# Antibody Fv variants against Escherichia coli antigen 43

The target was the CP4-44 prophage antigen 43 (Ag43) autotransporter of Escherichia coli.

Target sequence: MEGKADNVVLENGGRLDVLTGHTATNTRVDDGGTLDVRNGGTATTVSMGNGGVLLADSGAAVSGTRSDGKAFSIGGGQADALMLEKAVHSR

Starting Fv, numbered sequentially along each chain: VH: EVQLVQSGGGLVKPGGSLRLSCAASGITGRTLLMSWVRQAPGKGLEWVSVIFLGGITNYADSVKGRFTISRDNSKNTLYLQMNSLRAEDTAVYYCAREDVDPYTGDVTDYWGQGTLVTVSS VL: DIQMTQSPSSLSASVGDRVTITCRASQSIFNFLNWYQQKPGKAPKLLIYAARNLQSGVPSRFSGSGSETEFTLTISSLHPDDFATYYCQQLNSDLKYTFGQGTKVEIK

All structures and effects on binding described here were computed, not measured.

## Light-chain CDR1

The first variant carried light-chain F32V, replacing a phenylalanine that lay against target Thr45, Val46 and Thr65. Predicted affinity held about level, and the starting design remained the parent sequence. Valine only grazed Thr45, which suggests that the phenyl ring had contributed little net benefit.

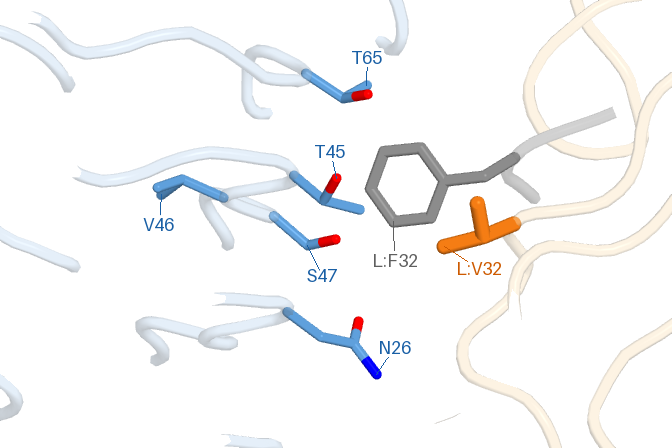
Light-chain F32V near target Thr45, Val46 and Thr65, with the old side chain gray, the new one orange and target residues blue. Throughout, dashed lines are the polar contacts of just the one model drawn; the description keeps to bonds found in a majority of the models.

Light-chain N31H changed an asparagine that just reached target Thr65. The variant was superior by the score and became the parent sequence. Histidine packed against Thr65 and hydrogen-bonded to it. Its longer, polar ring probably suited the threonine hydroxyl, outweighing some packing lost by light-chain Phe30 and Phe32.

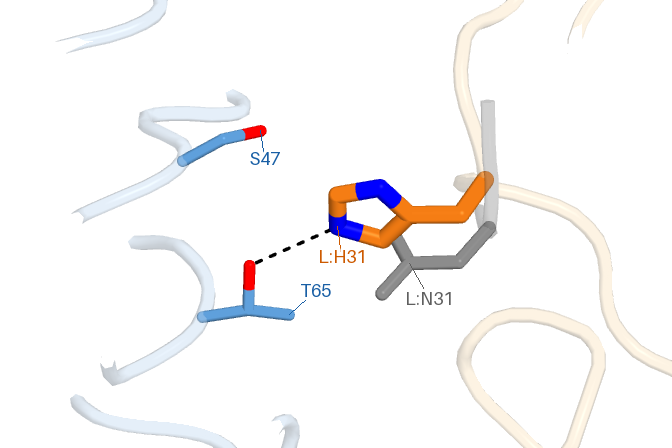
Light-chain N31H beside target Ser47 and Thr65.

## The heavy-chain loops

Heavy-chain F52W enlarged a ring that rested on target Thr42, Thr44, Ala61 and Ser63. The score hardly moved, and the edit was not kept. Tryptophan added contact with target Ala43 and Val62 and a hydrogen bond to Ser63. Losses nearby, including the backbone hydrogen bond from heavy-chain Thr31 to target Ser73, may have cancelled the benefit.

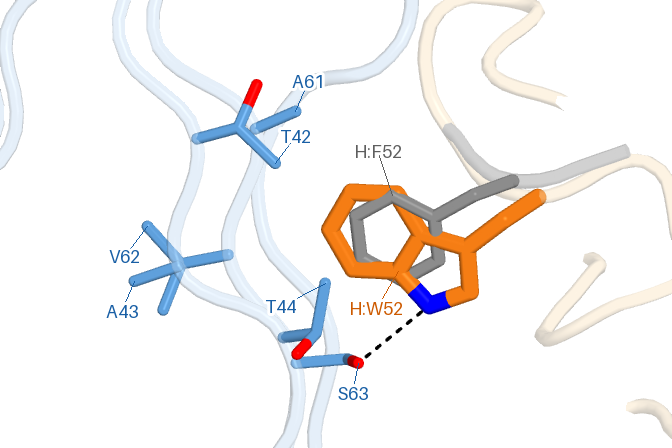
Heavy-chain F52W with target Thr42, Thr44, Ala61 and Ser63.

Heavy-chain R30I removed an arginine that touched target Gln78 and hydrogen-bonded to the backbone of Ser73 and Ala79. Predicted affinity fell, so arginine stayed. Isoleucine lay against Gln78 and Ala79, but its side chain cannot donate hydrogen bonds, the likely cause of the drop.

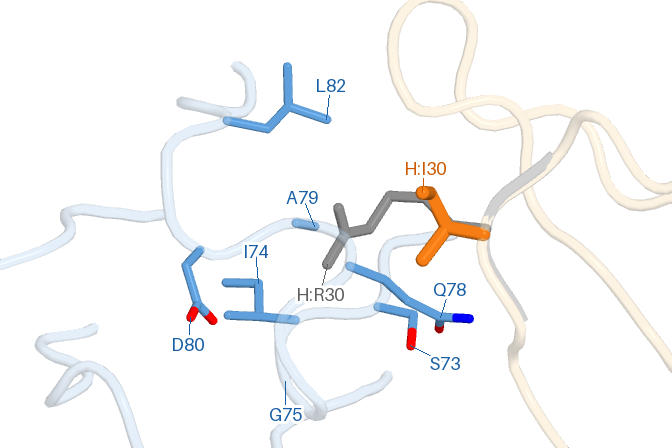
Heavy-chain R30I near target Ser73, Gln78, Ala79 and Asp80.

The valine replaced in heavy-chain V100L sat on the target strand formed by Ala71, Phe72 and Ser73. This variant was inferior by the score and was dropped. Leucine exchanged Ser73 for target Asp80, while heavy-chain Arg30 and Thr31 lost their hydrogen bonds to Ser73. The longer side chain may have disturbed its neighbours' fit.

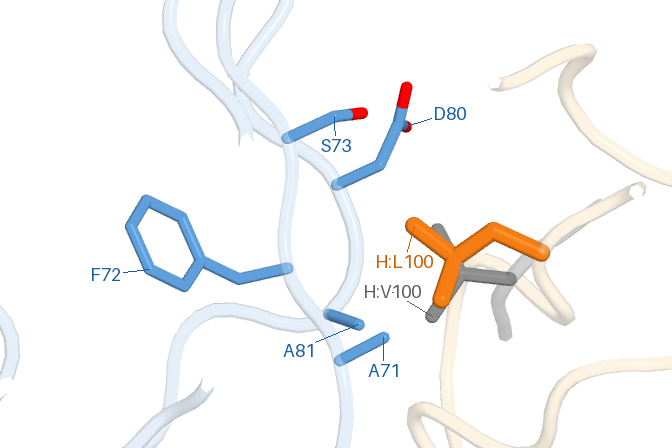
Heavy-chain V100L with target Ala71, Phe72, Ser73 and Asp80.

Heavy-chain L53V shortened a leucine that brushed target Ala61, Ser73 and nearby residues. Predicted affinity was essentially unchanged, and leucine was retained. Valine settled against target Gly75, so this position seemed to accept either aliphatic side chain.

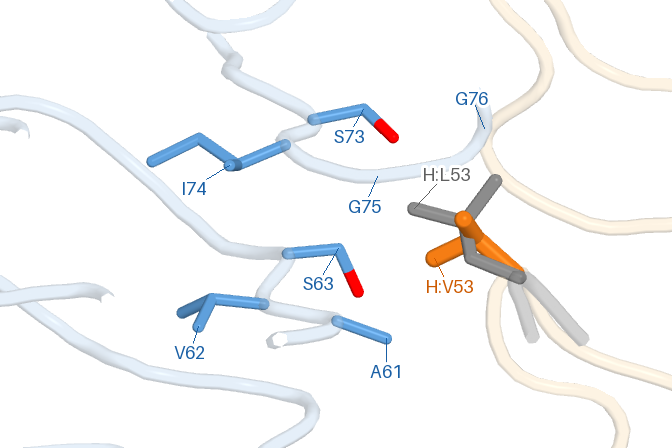
Heavy-chain L53V near target Ala61, Ser73 and Gly75.

## Loops across both chains

One variant combined heavy-chain L32Y with light-chain L91I and D94N. In the parent sequence, Leu32 contacted target Ser73, Leu91 grazed target Thr45, and Asp94 formed a salt bridge with target Lys4. The combination scored about the same and was set aside. Tyrosine reached target Ser63 and Ala71, isoleucine stayed marginal, and asparagine gave up the salt bridge. Opposing effects could have been hidden in the total.

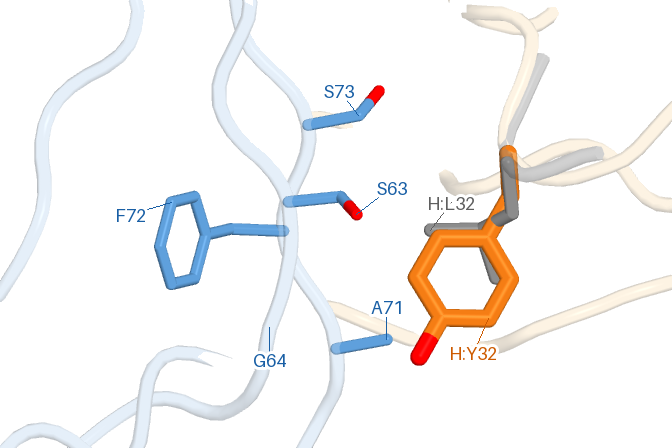
Heavy-chain L32Y with target Ser63, Ala71 and Ser73.

Heavy-chain F52I came together with light-chain S28R and F32A. Phe52 had covered target Thr42, Thr44, Ala61 and Ser63, Phe32 had touched target Thr45, and Ser28 had no steady partner. Predicted affinity fell sharply, and the edits were discarded. No reliable bound structure emerged. Removing both aromatic rings may have cost too much packing, but no single edit could be blamed.

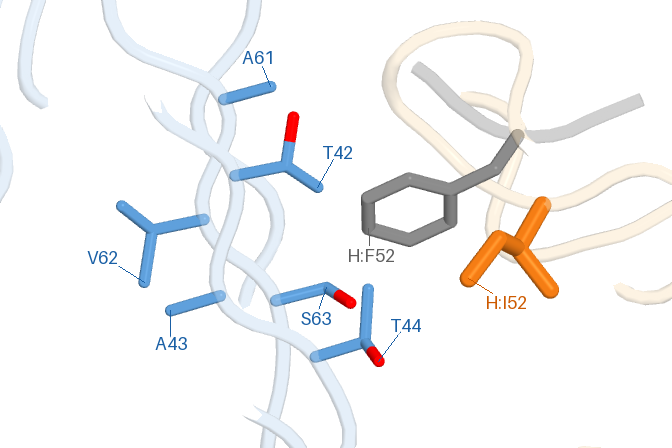
The site of heavy-chain F52I, with target Thr42, Thr44, Ala61 and Ser63.

## Heavy-chain CDR3 and the nearby light-chain framework

Heavy-chain T104S trimmed a threonine at the fringe of target Arg66 and Lys70. The variant was comparable by the score and was not adopted. Serine made the same faint contacts, implying that the methyl group mattered little.

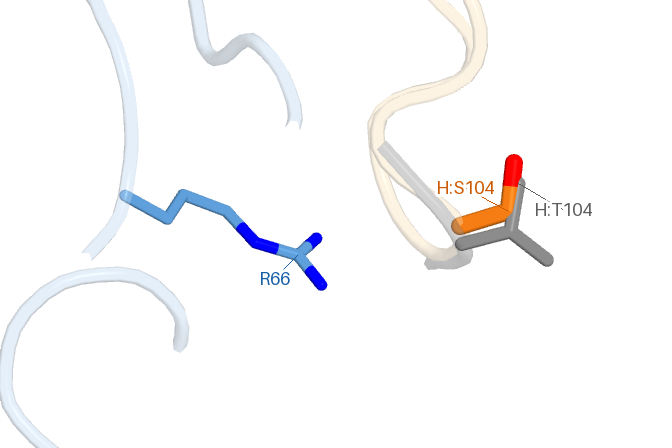
Heavy-chain T104S beside target Arg66.

Heavy-chain G105D altered a glycine whose backbone hydrogen-bonded to the backbone of target Ala71. The result was far inferior by the score, and glycine stayed. The complex could not be modelled with confidence. Such close backbone pairing plausibly left no room for a charged side chain, or required a conformation that favors glycine.

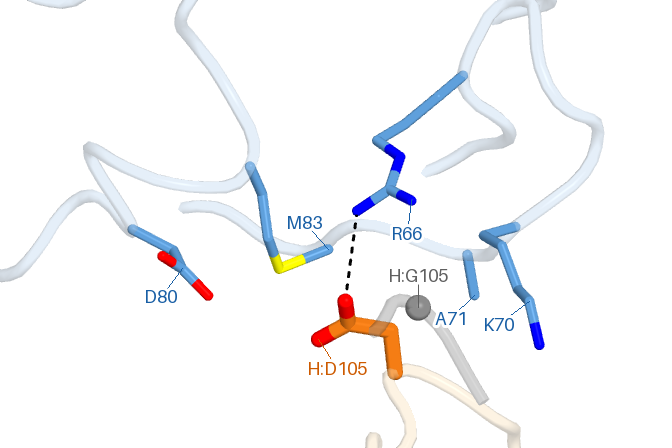
The site of heavy-chain G105D, with target Arg66, Lys70 and Ala71.

Light-chain Y49M replaced a framework tyrosine that lightly touched target Lys70 and Ala71. Predicted affinity fell, leaving the parent sequence in place. Methionine packed against Ala71, but heavy-chain Tyr103 lost its backbone hydrogen bond to target Arg66, and heavy-chain Phe52 lost some packing. The framework tyrosine may have helped seat the Fv as a whole.

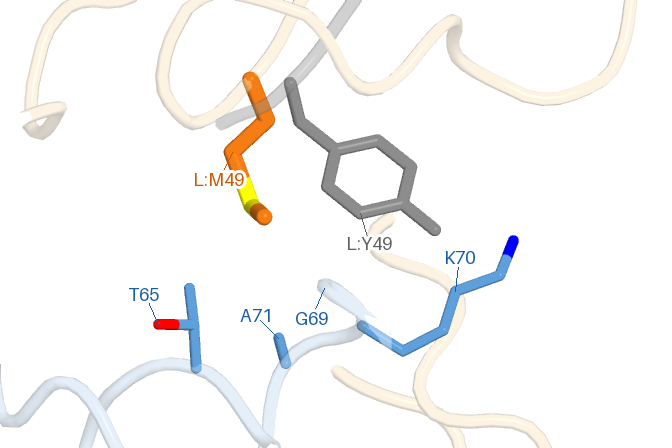
Light-chain Y49M near target Lys70 and Ala71.

## Heavy-chain CDR2 and light-chain CDR1

Heavy-chain G54L added a side chain where glycine had skimmed target Ala61 and Gly76. It proved inferior by the score and was not kept. Leucine gained packing on Ala61, so the contacts did not explain the loss; the loop may have needed glycine's flexibility.

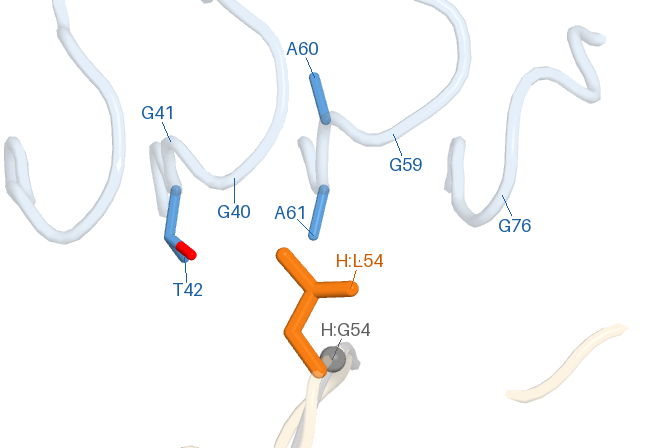
Heavy-chain G54L with target Thr42, Ala61 and Gly76.

Light-chain F32W changed the phenylalanine that now rested on target Thr45. Predicted affinity rose, and this variant became the parent sequence. Tryptophan spread across target Thr45, Gly64 and Thr65 and hydrogen-bonded to Ser47, while light-chain Phe30 gained contact with target Arg28 and Ser47. Since valine had earlier matched phenylalanine, the gain probably came from what both lack: the indole's reach and its NH donor.

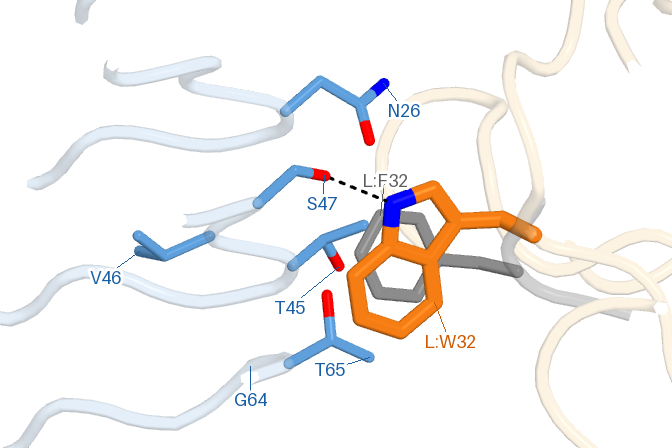
Light-chain F32W with target Thr45, Ser47, Gly64 and Thr65.

## The CDR3 loops

Heavy-chain D109G was combined with light-chain L91I and D94N. Asp109 had no steady target contact, Leu91 grazed target Thr45, and Asp94 now hydrogen-bonded to target Thr25 while lying near the like-charged target Asp6. The variant was superior by the score, and all three edits entered the parent sequence.

Asparagine kept the Thr25 bond and packed against Asp6, and light-chain Ser93 gained hydrogen bonds to target Thr44 and Thr45. The glycine and isoleucine added no contacts. Relief of charge repulsion was a plausible reason, but none of these edits was tested alone.

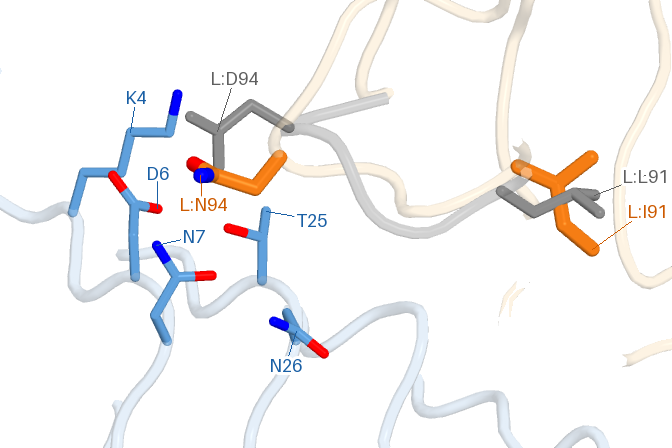
Light-chain D94N and L91I, with target Lys4, Asp6 and Thr25.

## Residues facing the target's strands

Heavy-chain L32Y was then tried alone, replacing a leucine that only brushed target Ser63 and Ala71 through Ser73. Predicted affinity fell, and leucine remained. Tyrosine again lay on Ser63 and Ala71, but light-chain Tyr49 lost its packing on Ala71, and light-chain Ser93 lost contacts with target Thr45. The larger ring may have displaced the light chain, a cost perhaps masked in the earlier combination.

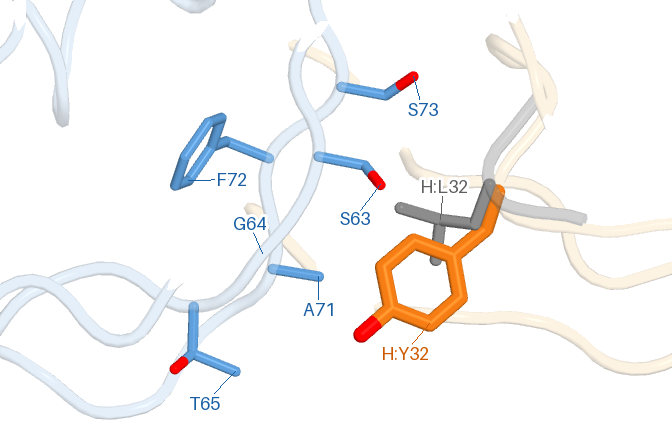
Heavy-chain L32Y near target Ser63, Ala71, Phe72 and Ser73.

Another variant joined heavy-chain L32I and P102L with light-chain Y49W. Leu32 had the same faint contacts, Pro102 rested on target Met83, and Tyr49 lay against target Ala71. The set was inferior by the score and was dropped. Isoleucine stayed peripheral, the new leucine moved to target Leu82, and tryptophan covered target Thr65 and Ala71. Heavy-chain Leu53 and Val100 and light-chain Ser93 lost contacts, suggesting a shifted fit that could not be assigned to one edit.

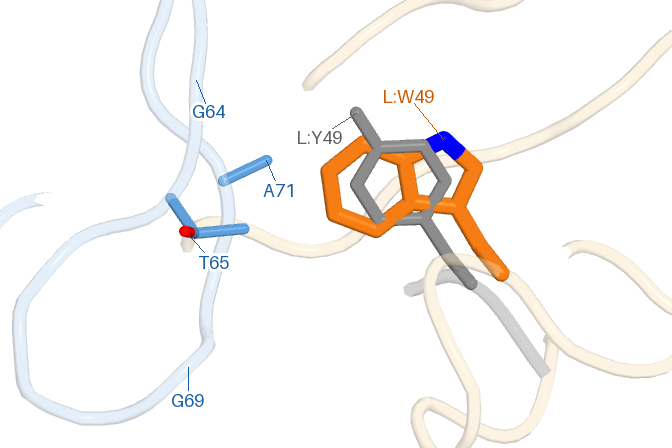
Light-chain Y49W beside target Thr65 and Ala71.

Heavy-chain F52W recurred in a parent sequence where phenylalanine packed only on target Thr44. This time predicted affinity fell, and phenylalanine stayed. Tryptophan reached target Thr44 and Thr45 without its earlier Ser63 bond, while heavy-chain Arg30 and light-chain Ser93 lost hydrogen bonds. In both backgrounds, the larger ring seemed to gain contact at its neighbours' expense.

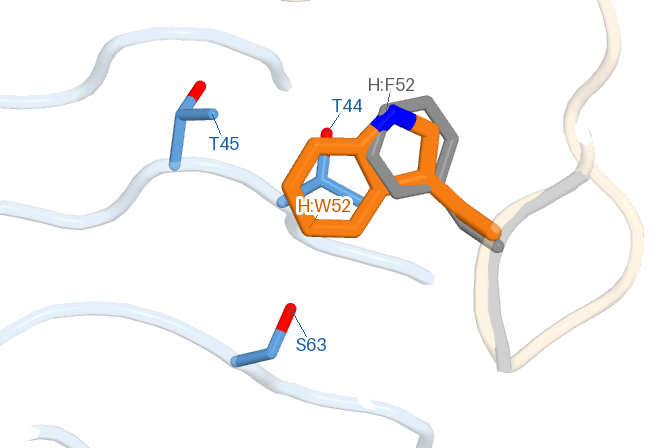
Heavy-chain F52W with target Thr44, Thr45 and Ser63.

## The whole interface

The best design carried heavy-chain D109G and light-chain N31H, F32W, L91I and D94N. It was far superior to the start by the score, and its interface was predicted with moderate confidence.

Final sequence: VH: EVQLVQSGGGLVKPGGSLRLSCAASGITGRTLLMSWVRQAPGKGLEWVSVIFLGGITNYADSVKGRFTISRDNSKNTLYLQMNSLRAEDTAVYYCAREDVDPYTGDVTGYWGQGTLVTVSS VL: DIQMTQSPSSLSASVGDRVTITCRASQSIFHWLNWYQQKPGKAPKLLIYAARNLQSGVPSRFSGSGSETEFTLTISSLHPDDFATYYCQQINSNLKYTFGQGTKVEIK

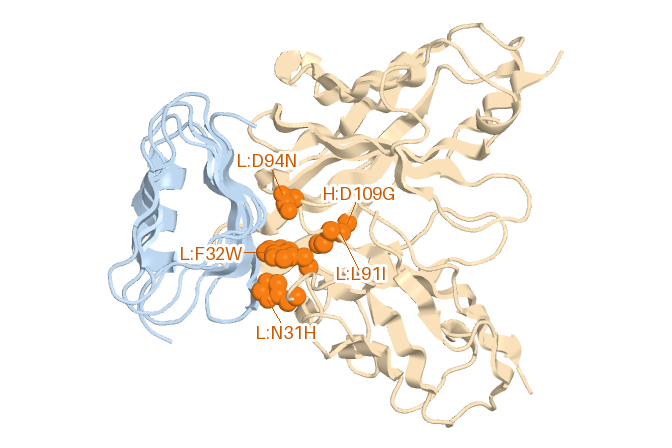
The final complex, with the target pale blue, the binder pale orange and side chains that differ from the start as orange spheres.

On the light chain, the predictions favored hydrogen-bonding rings, His31 and Trp32, against the target's hydroxyl-rich Thr45, Ser47 and Thr65, with tyrosine retained at framework position 49. They also favored neutral light-chain Asn94 near target Asp6, though only as part of a combination.

On the heavy chain, they favored Arg30 donating hydrogen bonds to the target backbone, compact Val100 on the target strand from Ala71 to Ser73, and Gly105 pairing with that strand. Phenylalanine sufficed at heavy-chain position 52, and the salt bridge from heavy-chain Asp106 to target Lys70 was present but untested. The predictions argued against replacing heavy-chain Gly54 or Gly105, or enlarging heavy-chain Leu32, Phe52 or Val100, where new contacts came with losses elsewhere.